# Reading an arginine-rich surface: a seminar on one small binder

Start with an arginine. It sits on a helix at the edge of the target site, long, positively charged and exposed, and the starting binder meets it in two ways at once: with an aromatic ring and with an acid. Keep that pairing in mind, because much of this surface is built the same way.

The target is a tautomerase cis-CaaD-like domain-containing protein from Pleosporales. The binder is a 63-residue minibinder made mostly of strands. Here are the two chains.

Target sequence: MPLWIIYHPPETFTSPTTKQALAAEITSIYTAASLPAFYVNVLFIPIPPSSFFIGGSNPPGQDSSKPWIRITIQNIARKIPNPVVRDRFLARVDQALKPYIQDAGYDWEYSVEETSRELWKIDGFVPPMPGSEAEREWVARNSPGEFERGRGGLL

Starting binder: MRDLELEYEDDGDYVDVYVYNEDGDYLNKFWFPADADFYGQAEFYDDDGDLVEIYVDPEEVRR

Computed backbone of the complex, before any changes:
């Protein structure tokens, strides 16, 4: 399950329409790699200015402050196999963020963690292995569901 | 068994990939959308319980 946590000042990302649009762009990164869309979780977490420090200080100035967006990304359902795919992925992340963060003039930083799929459940199910018939079914239905372990590539 | 052999079947909506070992034994199959632009990936356990990982560039399959 890709998990994106977007930590942002409360005065940014105030529009539900903007958040929906960015979440859809993020989701498209992973559906282009054959993940079920529902695997993608995007959380927008407002951080009060008094709780956010850059280089040991709160962001400068009121009206002249430049918002800083910090994003953590956890990829679990797929692994990056080589530097070519890595660069494609990071370019797609940059492309998804551009209209909503870079073009808005914000400072920003993201980092990506890859975590073991072996310690992962959705609705009590162990998710099917990549490329399995059960994963194809989860893609088509866009929701978790029961499957025979062999059709999910599970021991 | 170092090398795997792959055979492809394109249904128009998705590509099925059949995986064989060097001896021609069928191991498993996986799929990816026919219009995928990233990579096709499969992971499955063989009869010995060892994890097999496969990555396919969809552009190379479509050539």
């Amino acid at each position: 399950m890709p998990l994106w946590i977007i930590y942002h000042p409360p005065e940014t990302f105030t529009s539900p329409t903007t958040k929906q649009a960015l979440a859809a762009e993020i989701t498209s990164i992973y559906t282009a790699a054959s993940l079920p869309a529902f695997y993608v979780n995007v959380l927008f977490i407002p951080i009060p200015p008094s709780s956010f420090f850059i280089g040991g200080s709160n962001p400068p100035g009121q009206d002249s402050s430049k918002p800083w967006i910090r994003i953590t990304i956890q990829n679990i359902a797929r692994k990056i196999p080589n530097p070519v795919v890595r660069d494609r992925f990071l370019a797609r992340v940059d492309q998804a963020l551009k209209p909503y963060i870079q073009d808005a003039g914000y400072d920003w930083e993201y980092s990506v963690e890859e975590t073991s799929r072996e310690l992962w459940k959705i609705d009590g199910f162990v998710p099917p292995m990549p490329g399995s018939e059960a994963e194809r079914e989860w893609v088509a239905r866009n929701s978790p569901g029961e499957f025979e372990r062999g059709r999910g590539g599970l021991l | 068994m170092r090398d795997l052999e792959l055979e492809y079947e394109d249904d128009g909506d998705y590509v099925d990939v059949y995986v064989y070992n060097e001896d021609g034994d069928y191991l498993n199959k996986f799929w990816f959308p026919a219009d995928a632009d990233f990579y096709g990936q499969a992971e499955f356990y063989d009869d010995d319980g060892d994890l097999v990982e496969i990555y396919v560039d969809p552009e190379e399959v479509r050539r």

Every structure here is modelled, and every verdict on binding is computed too, from how a structure prediction model judged the interface; nothing has been measured.

Our arginine is target R136. In the starting design, binder Y14 lies against it and binder D16 forms a salt bridge with it. Binder W31 covers R136 and V139 and bonds to the backbone of the G131 and S132 loop. Further along, binder F38 sits among target A32, A33, R88, F89 and R92, while binder D57 pairs with R88 and binder E53 pairs with K79. We change one residue at a time, always on the best design so far, which I call the incumbent.

## The small-residue patch and the lysine beyond it

The first mutation is G40V, on strand 4 of the binder. G40 has no steady contact with the target. It seems that G40V, placed in the starting design, is strongly favorable to predicted binding. V40 now rests on target A33. Nearby, the backbone of D37 bonds to R92, F38 pairs backbone to backbone with A32, and F38 also reaches V85. A plausible reason is that valine offers a greasy surface to an alanine where glycine offers none. V40 is carried forward, and this variant is the incumbent.

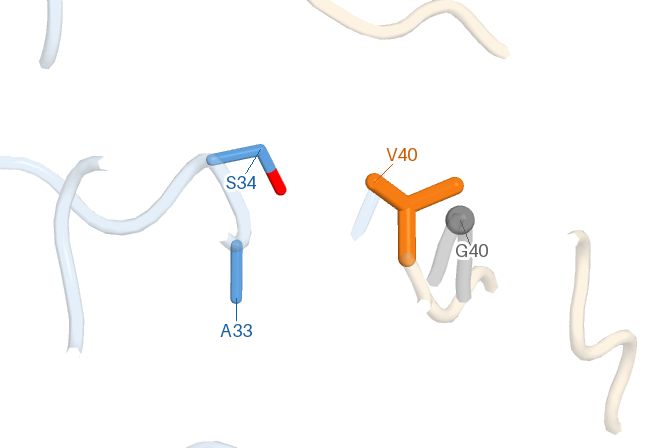
Close-up of G40V with target residues A33 and S34; the old side chain is gray, the new one orange and the target blue. The close-ups each come from a single predicted structure, whose polar contacts are dashed; some don't hold up in repeat predictions, and the text doesn't count them.

Next comes E53R, on strand 5. E53 forms a salt bridge with target K79. In silico, E53R should lower affinity for the target by a wide margin. The model no longer settles on a way to dock the binder, so there are no new contacts to read. The likely problem is charge: arginine puts a positive group where a lysine is waiting. E53 stays.

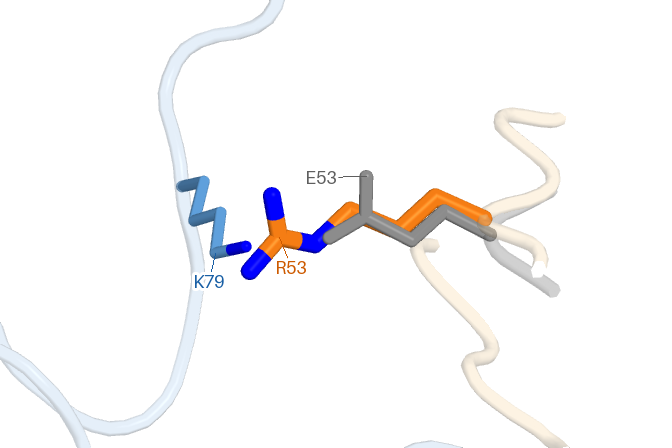
Close-up of E53R, laid onto the earlier design's pose, with target residue K79.

## Two loops and a strand 5 leucine

D11G falls in a binder loop. D11 only grazes target R136 in the incumbent. Carrying D11G, the binder is predicted to bind far worse than the incumbent. Its docking becomes uncertain, and no contact at G11 can be trusted. Removing a negative charge close to an arginine may be part of the reason, though so light a contact hardly explains so large a drop. D11 stays.

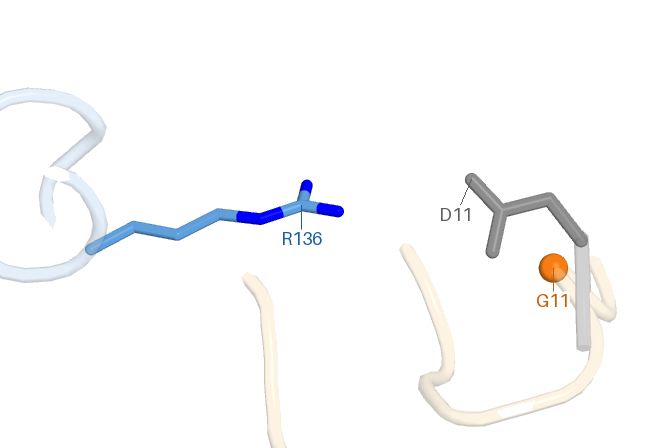
Close-up of D11G with target residue R136.

Now A36V, in the loop that leads to F38. A36 makes only a slight contact with target A32. As a result of A36V, much of the predicted affinity toward the target is lost. Again the model finds no dependable arrangement. Valine is bulkier than alanine, and there may be no room for it here, but that is a guess from size alone. A36 stays.

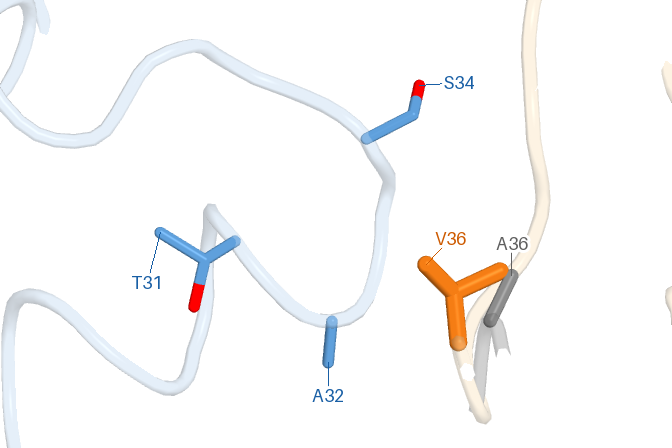
Close-up of A36V, laid onto the earlier design's pose, with target residues T31, A32 and S34.

Then L51D, on strand 5. L51 lightly brushes target M129. With L51D applied, binding to the target is presumably reduced, and heavily. The pose is lost here as well. Aspartate swaps a greasy side chain for a charged one beside a methionine, which gives that charge no obvious partner. L51 stays.

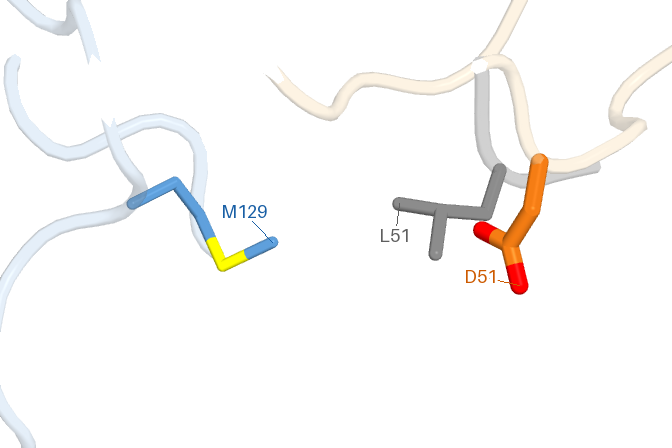
Close-up of L51D, laid onto the earlier design's pose, with target residue M129.

## Rings and acids against the arginines

F38L takes us to the loop residue with the widest reach. F38 touches A32, A33, V85, R88, F89 and R92 on the target, and its backbone pairs with that of A32. The complex between the target and the F38L variant is predicted to be far less tight than the incumbent's. This time there are contacts to read. L38 keeps only R88 and F89, and the backbone pairing with A32 is gone. So are D37's bond to R92, Y39's packing on R88 and V40's contact with A33, while Y39 gains a bond to the backbone of K79. The whole loop seems to sit differently, so the loss probably isn't about one side chain alone. F38 stays.

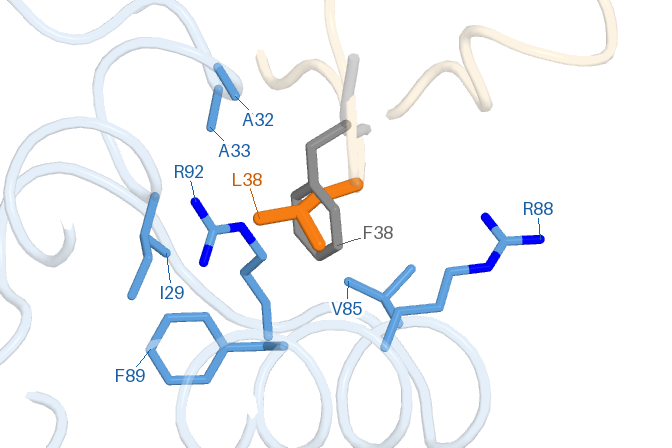
Close-up of F38L with target residues I29, A32, A33, V85, R88, F89 and R92.

Back to our opening arginine with D16E, on strand 2. D16 forms a salt bridge with R136. It seems that D16E, when placed in the incumbent, is highly unfavorable to predicted binding. No reliable pose survives. The charge is the same, so the extra length of glutamate is the likelier culprit. D16 stays.

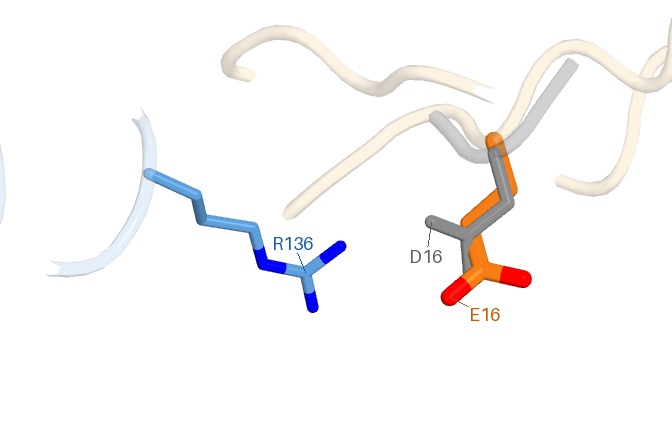
Close-up of D16E, laid onto the earlier design's pose, with target residue R136.

Its neighbor on the same strand is next: Y14I. Y14 lays its ring against R136. In silico, Y14I should lower affinity for the target, and by a lot. The predicted docking falls apart. Isoleucine is greasy but has no aromatic ring, and a ring is a good partner for an arginine's charged, flat end. That may be what is missing. Y14 stays.

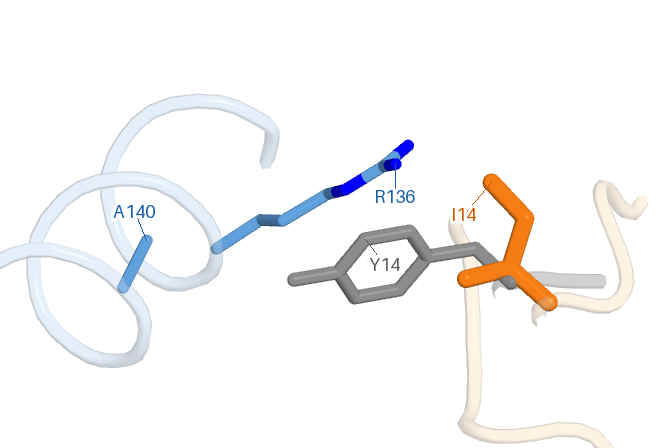
Close-up of Y14I with target residues R136 and A140.

D57N moves us to the other well-served arginine, R88. D57 forms a salt bridge with it from a binder loop. Carrying D57N, the binder is expected to bind much worse than the incumbent. The variant has no trustworthy pose. Asparagine is close to aspartate in size but has no charge, so the lost salt bridge is the natural suspect. D57 stays.

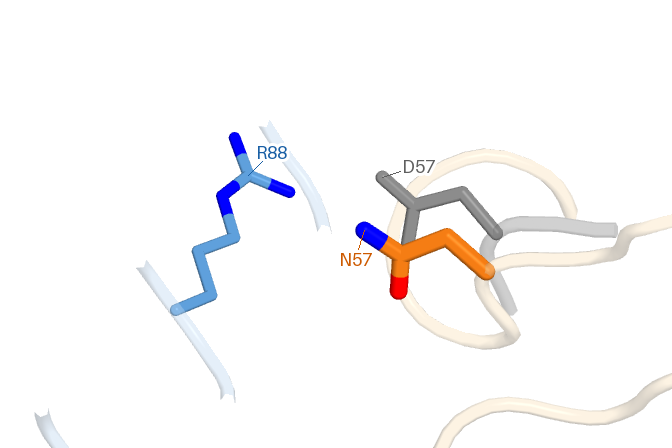
Close-up of D57N, laid onto the earlier design's pose, with target residue R88.

## The target's glycine loop, and two positions revisited

A42R is on strand 4. A42 makes faint contact with target P130 and G131. As a result of A42R, predicted affinity toward the target is lost on a large scale. The model can't place this variant with any certainty. Arginine is far larger than alanine, and this may simply be too tight a spot for it. A42 stays.

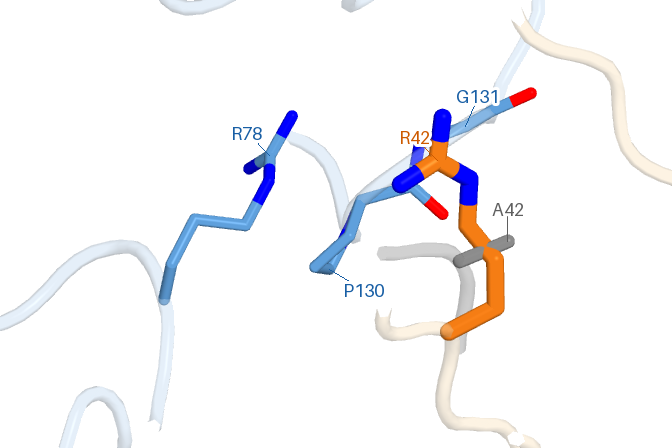
Close-up of A42R with target residues R78, P130 and G131.

L51 returns, now as L51V, with the same light touch on M129 as before. With L51V applied, binding to the target is presumably much reduced. V51 keeps no steady contact with the target. Valine is still greasy, so polarity can't be the whole story at this position; the shorter side chain may matter, but such a small contact doesn't account for the size of the effect. L51 stays.

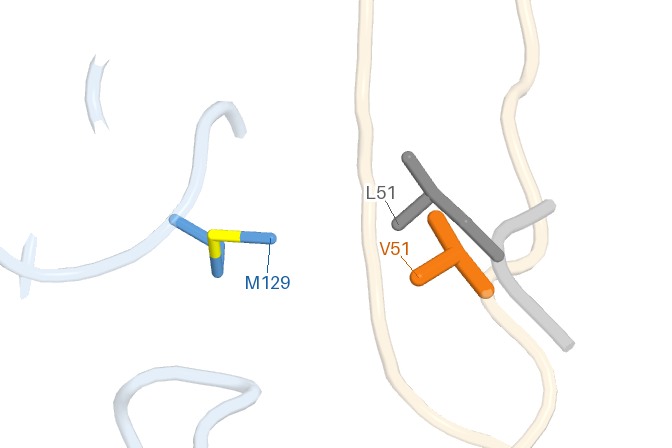
Close-up of L51V with target residue M129.

Y14 returns too, as Y14S, again starting from the ring on R136. The complex between the target and the Y14S variant is predicted to be far weaker than the incumbent's. Once more, no dependable pose emerges. Serine keeps a hydroxyl but loses the ring, which fits the same reading as Y14I. Y14 stays.

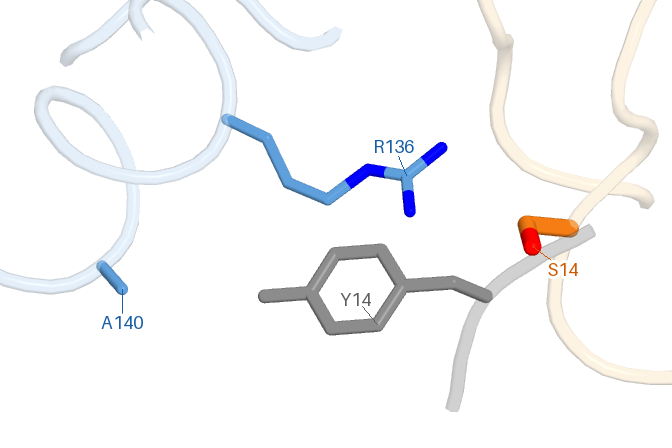
Close-up of Y14S with target residues R136 and A140.

## Strand 3 and the loop that follows it

Y39F removes a single hydroxyl. In the incumbent, Y39 packs on target V85 and R88 and also bonds to R88. It seems that Y39F, when placed in the incumbent, is favorable to predicted binding. F39 keeps its packing on both residues and gives up the bond. Perhaps the plain ring is simply more at ease against V85, and the bond was worth little. F39 is carried forward beside V40, in a new incumbent.

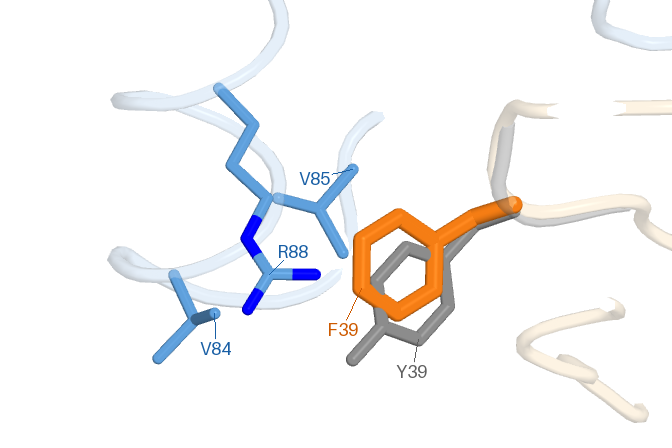
Close-up of Y39F with target residues V84, V85 and R88.

F30V is on strand 3. F30 packs on target G131. In silico, F30V should lower affinity for the target, a plain loss rather than a collapse. V30 still rests on G131. Its neighbor W31 gains a backbone pairing with G131 and a contact with S132, but lets go of S34. Valine covers less surface than phenylalanine, which may outweigh those gains. F30 stays.

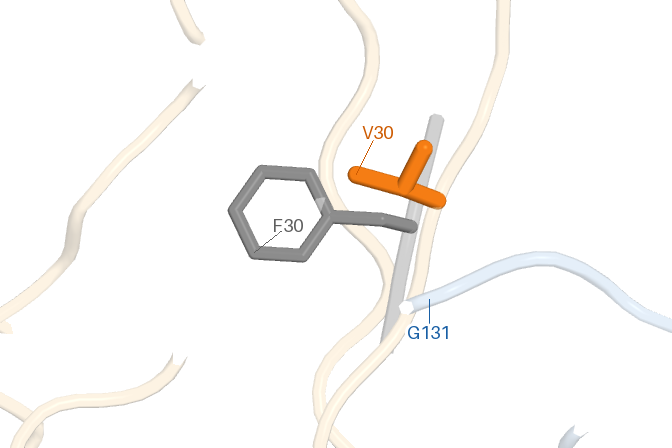
Close-up of F30V with target residue G131.

P33T is on the same strand. P33 packs on target S34. Carrying P33T, the binder is predicted to bind better than the incumbent. T33 still packs on S34 and now bonds to it twice, once through its backbone and once through its side chain. A polar side chain seems a better match for serine than proline is. T33 is carried forward with V40 and F39.

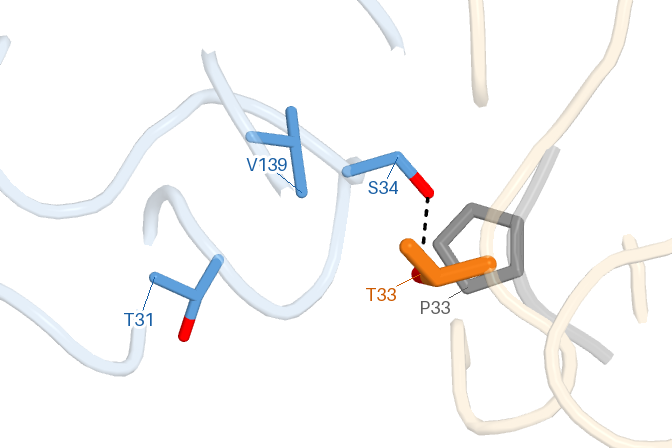
Close-up of P33T with target residues T31, S34 and V139.

F38A brings back the loop phenylalanine, which still spans A32, A33, V85, R88, F89 and R92 and pairs with the backbone of A32. As a result of F38A, predicted affinity toward the target is neither gained nor lost. A38 touches only A32 and A33, yet the backbone pairing holds, and F39 picks up V84. Keeping that pairing may help explain why losing the ring costs so little. With no gain to show, F38 stays.

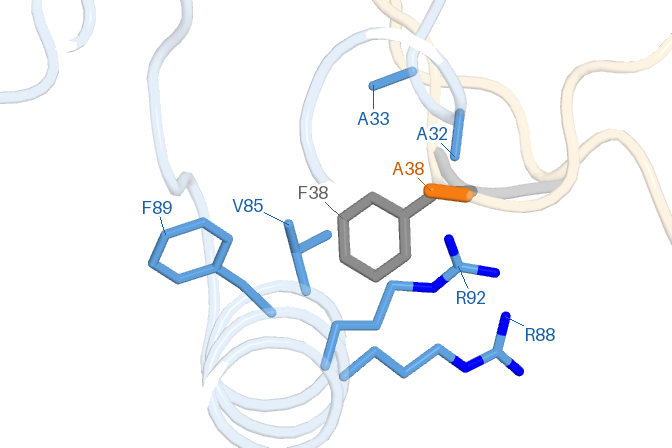
Close-up of F38A with target residues A32, A33, V85, R88, F89 and R92.

So the best design is the start plus G40V, Y39F and P33T, and it is predicted to bind far better than the start.

Final binder: MRDLELEYEDDGDYVDVYVYNEDGDYLNKFWFTADADFFVQAEFYDDDGDLVEIYVDPEEVRR

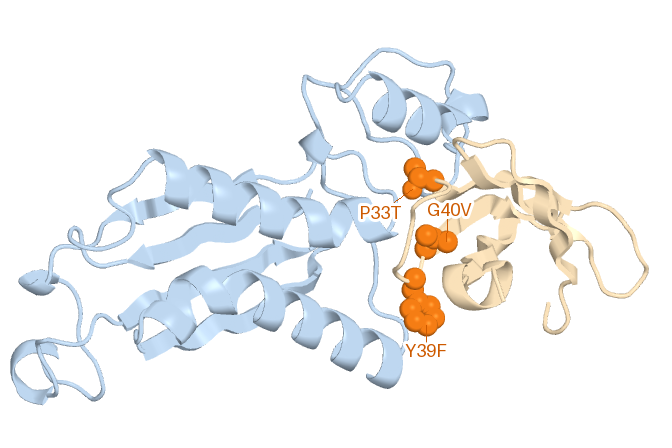
The whole final complex, with the target pale blue, the binder pale orange and the side chains that differ from the start shown as orange spheres.

## What this target wants from a binder

The predictions favor meeting the target's positive charges with acids of the right length. D16 faces R136, D57 faces R88 and E53 faces K79. Changing any of them is costly, even when D16 becomes the equally charged glutamate. In the final model D11 also forms a salt bridge with R136, which fits the heavy loss seen with glycine there.

They favor an aromatic ring at position 14, over R136, where neither isoleucine nor serine will do. At 39, phenylalanine beats tyrosine against V85 and R88. At 30, phenylalanine beats valine over G131.

Around A32, A33 and S34, they favor close, modest contacts: valine at 40 and threonine at 33. Position 38 is the open question. Leucine fails in an earlier incumbent, while alanine matches phenylalanine in a later one, so size alone doesn't settle it. The backbone pairing with A32 is lost in the first case and kept in the second, and is probably worth protecting.

What should you avoid? Positive charge facing K79, added bulk at 36 or 42, and changes to L51, where both aspartate and valine fail for reasons the contacts don't fully show. W31, E43 and Y45 also make contacts in the final model, but no variant tests them, so their worth remains an assumption.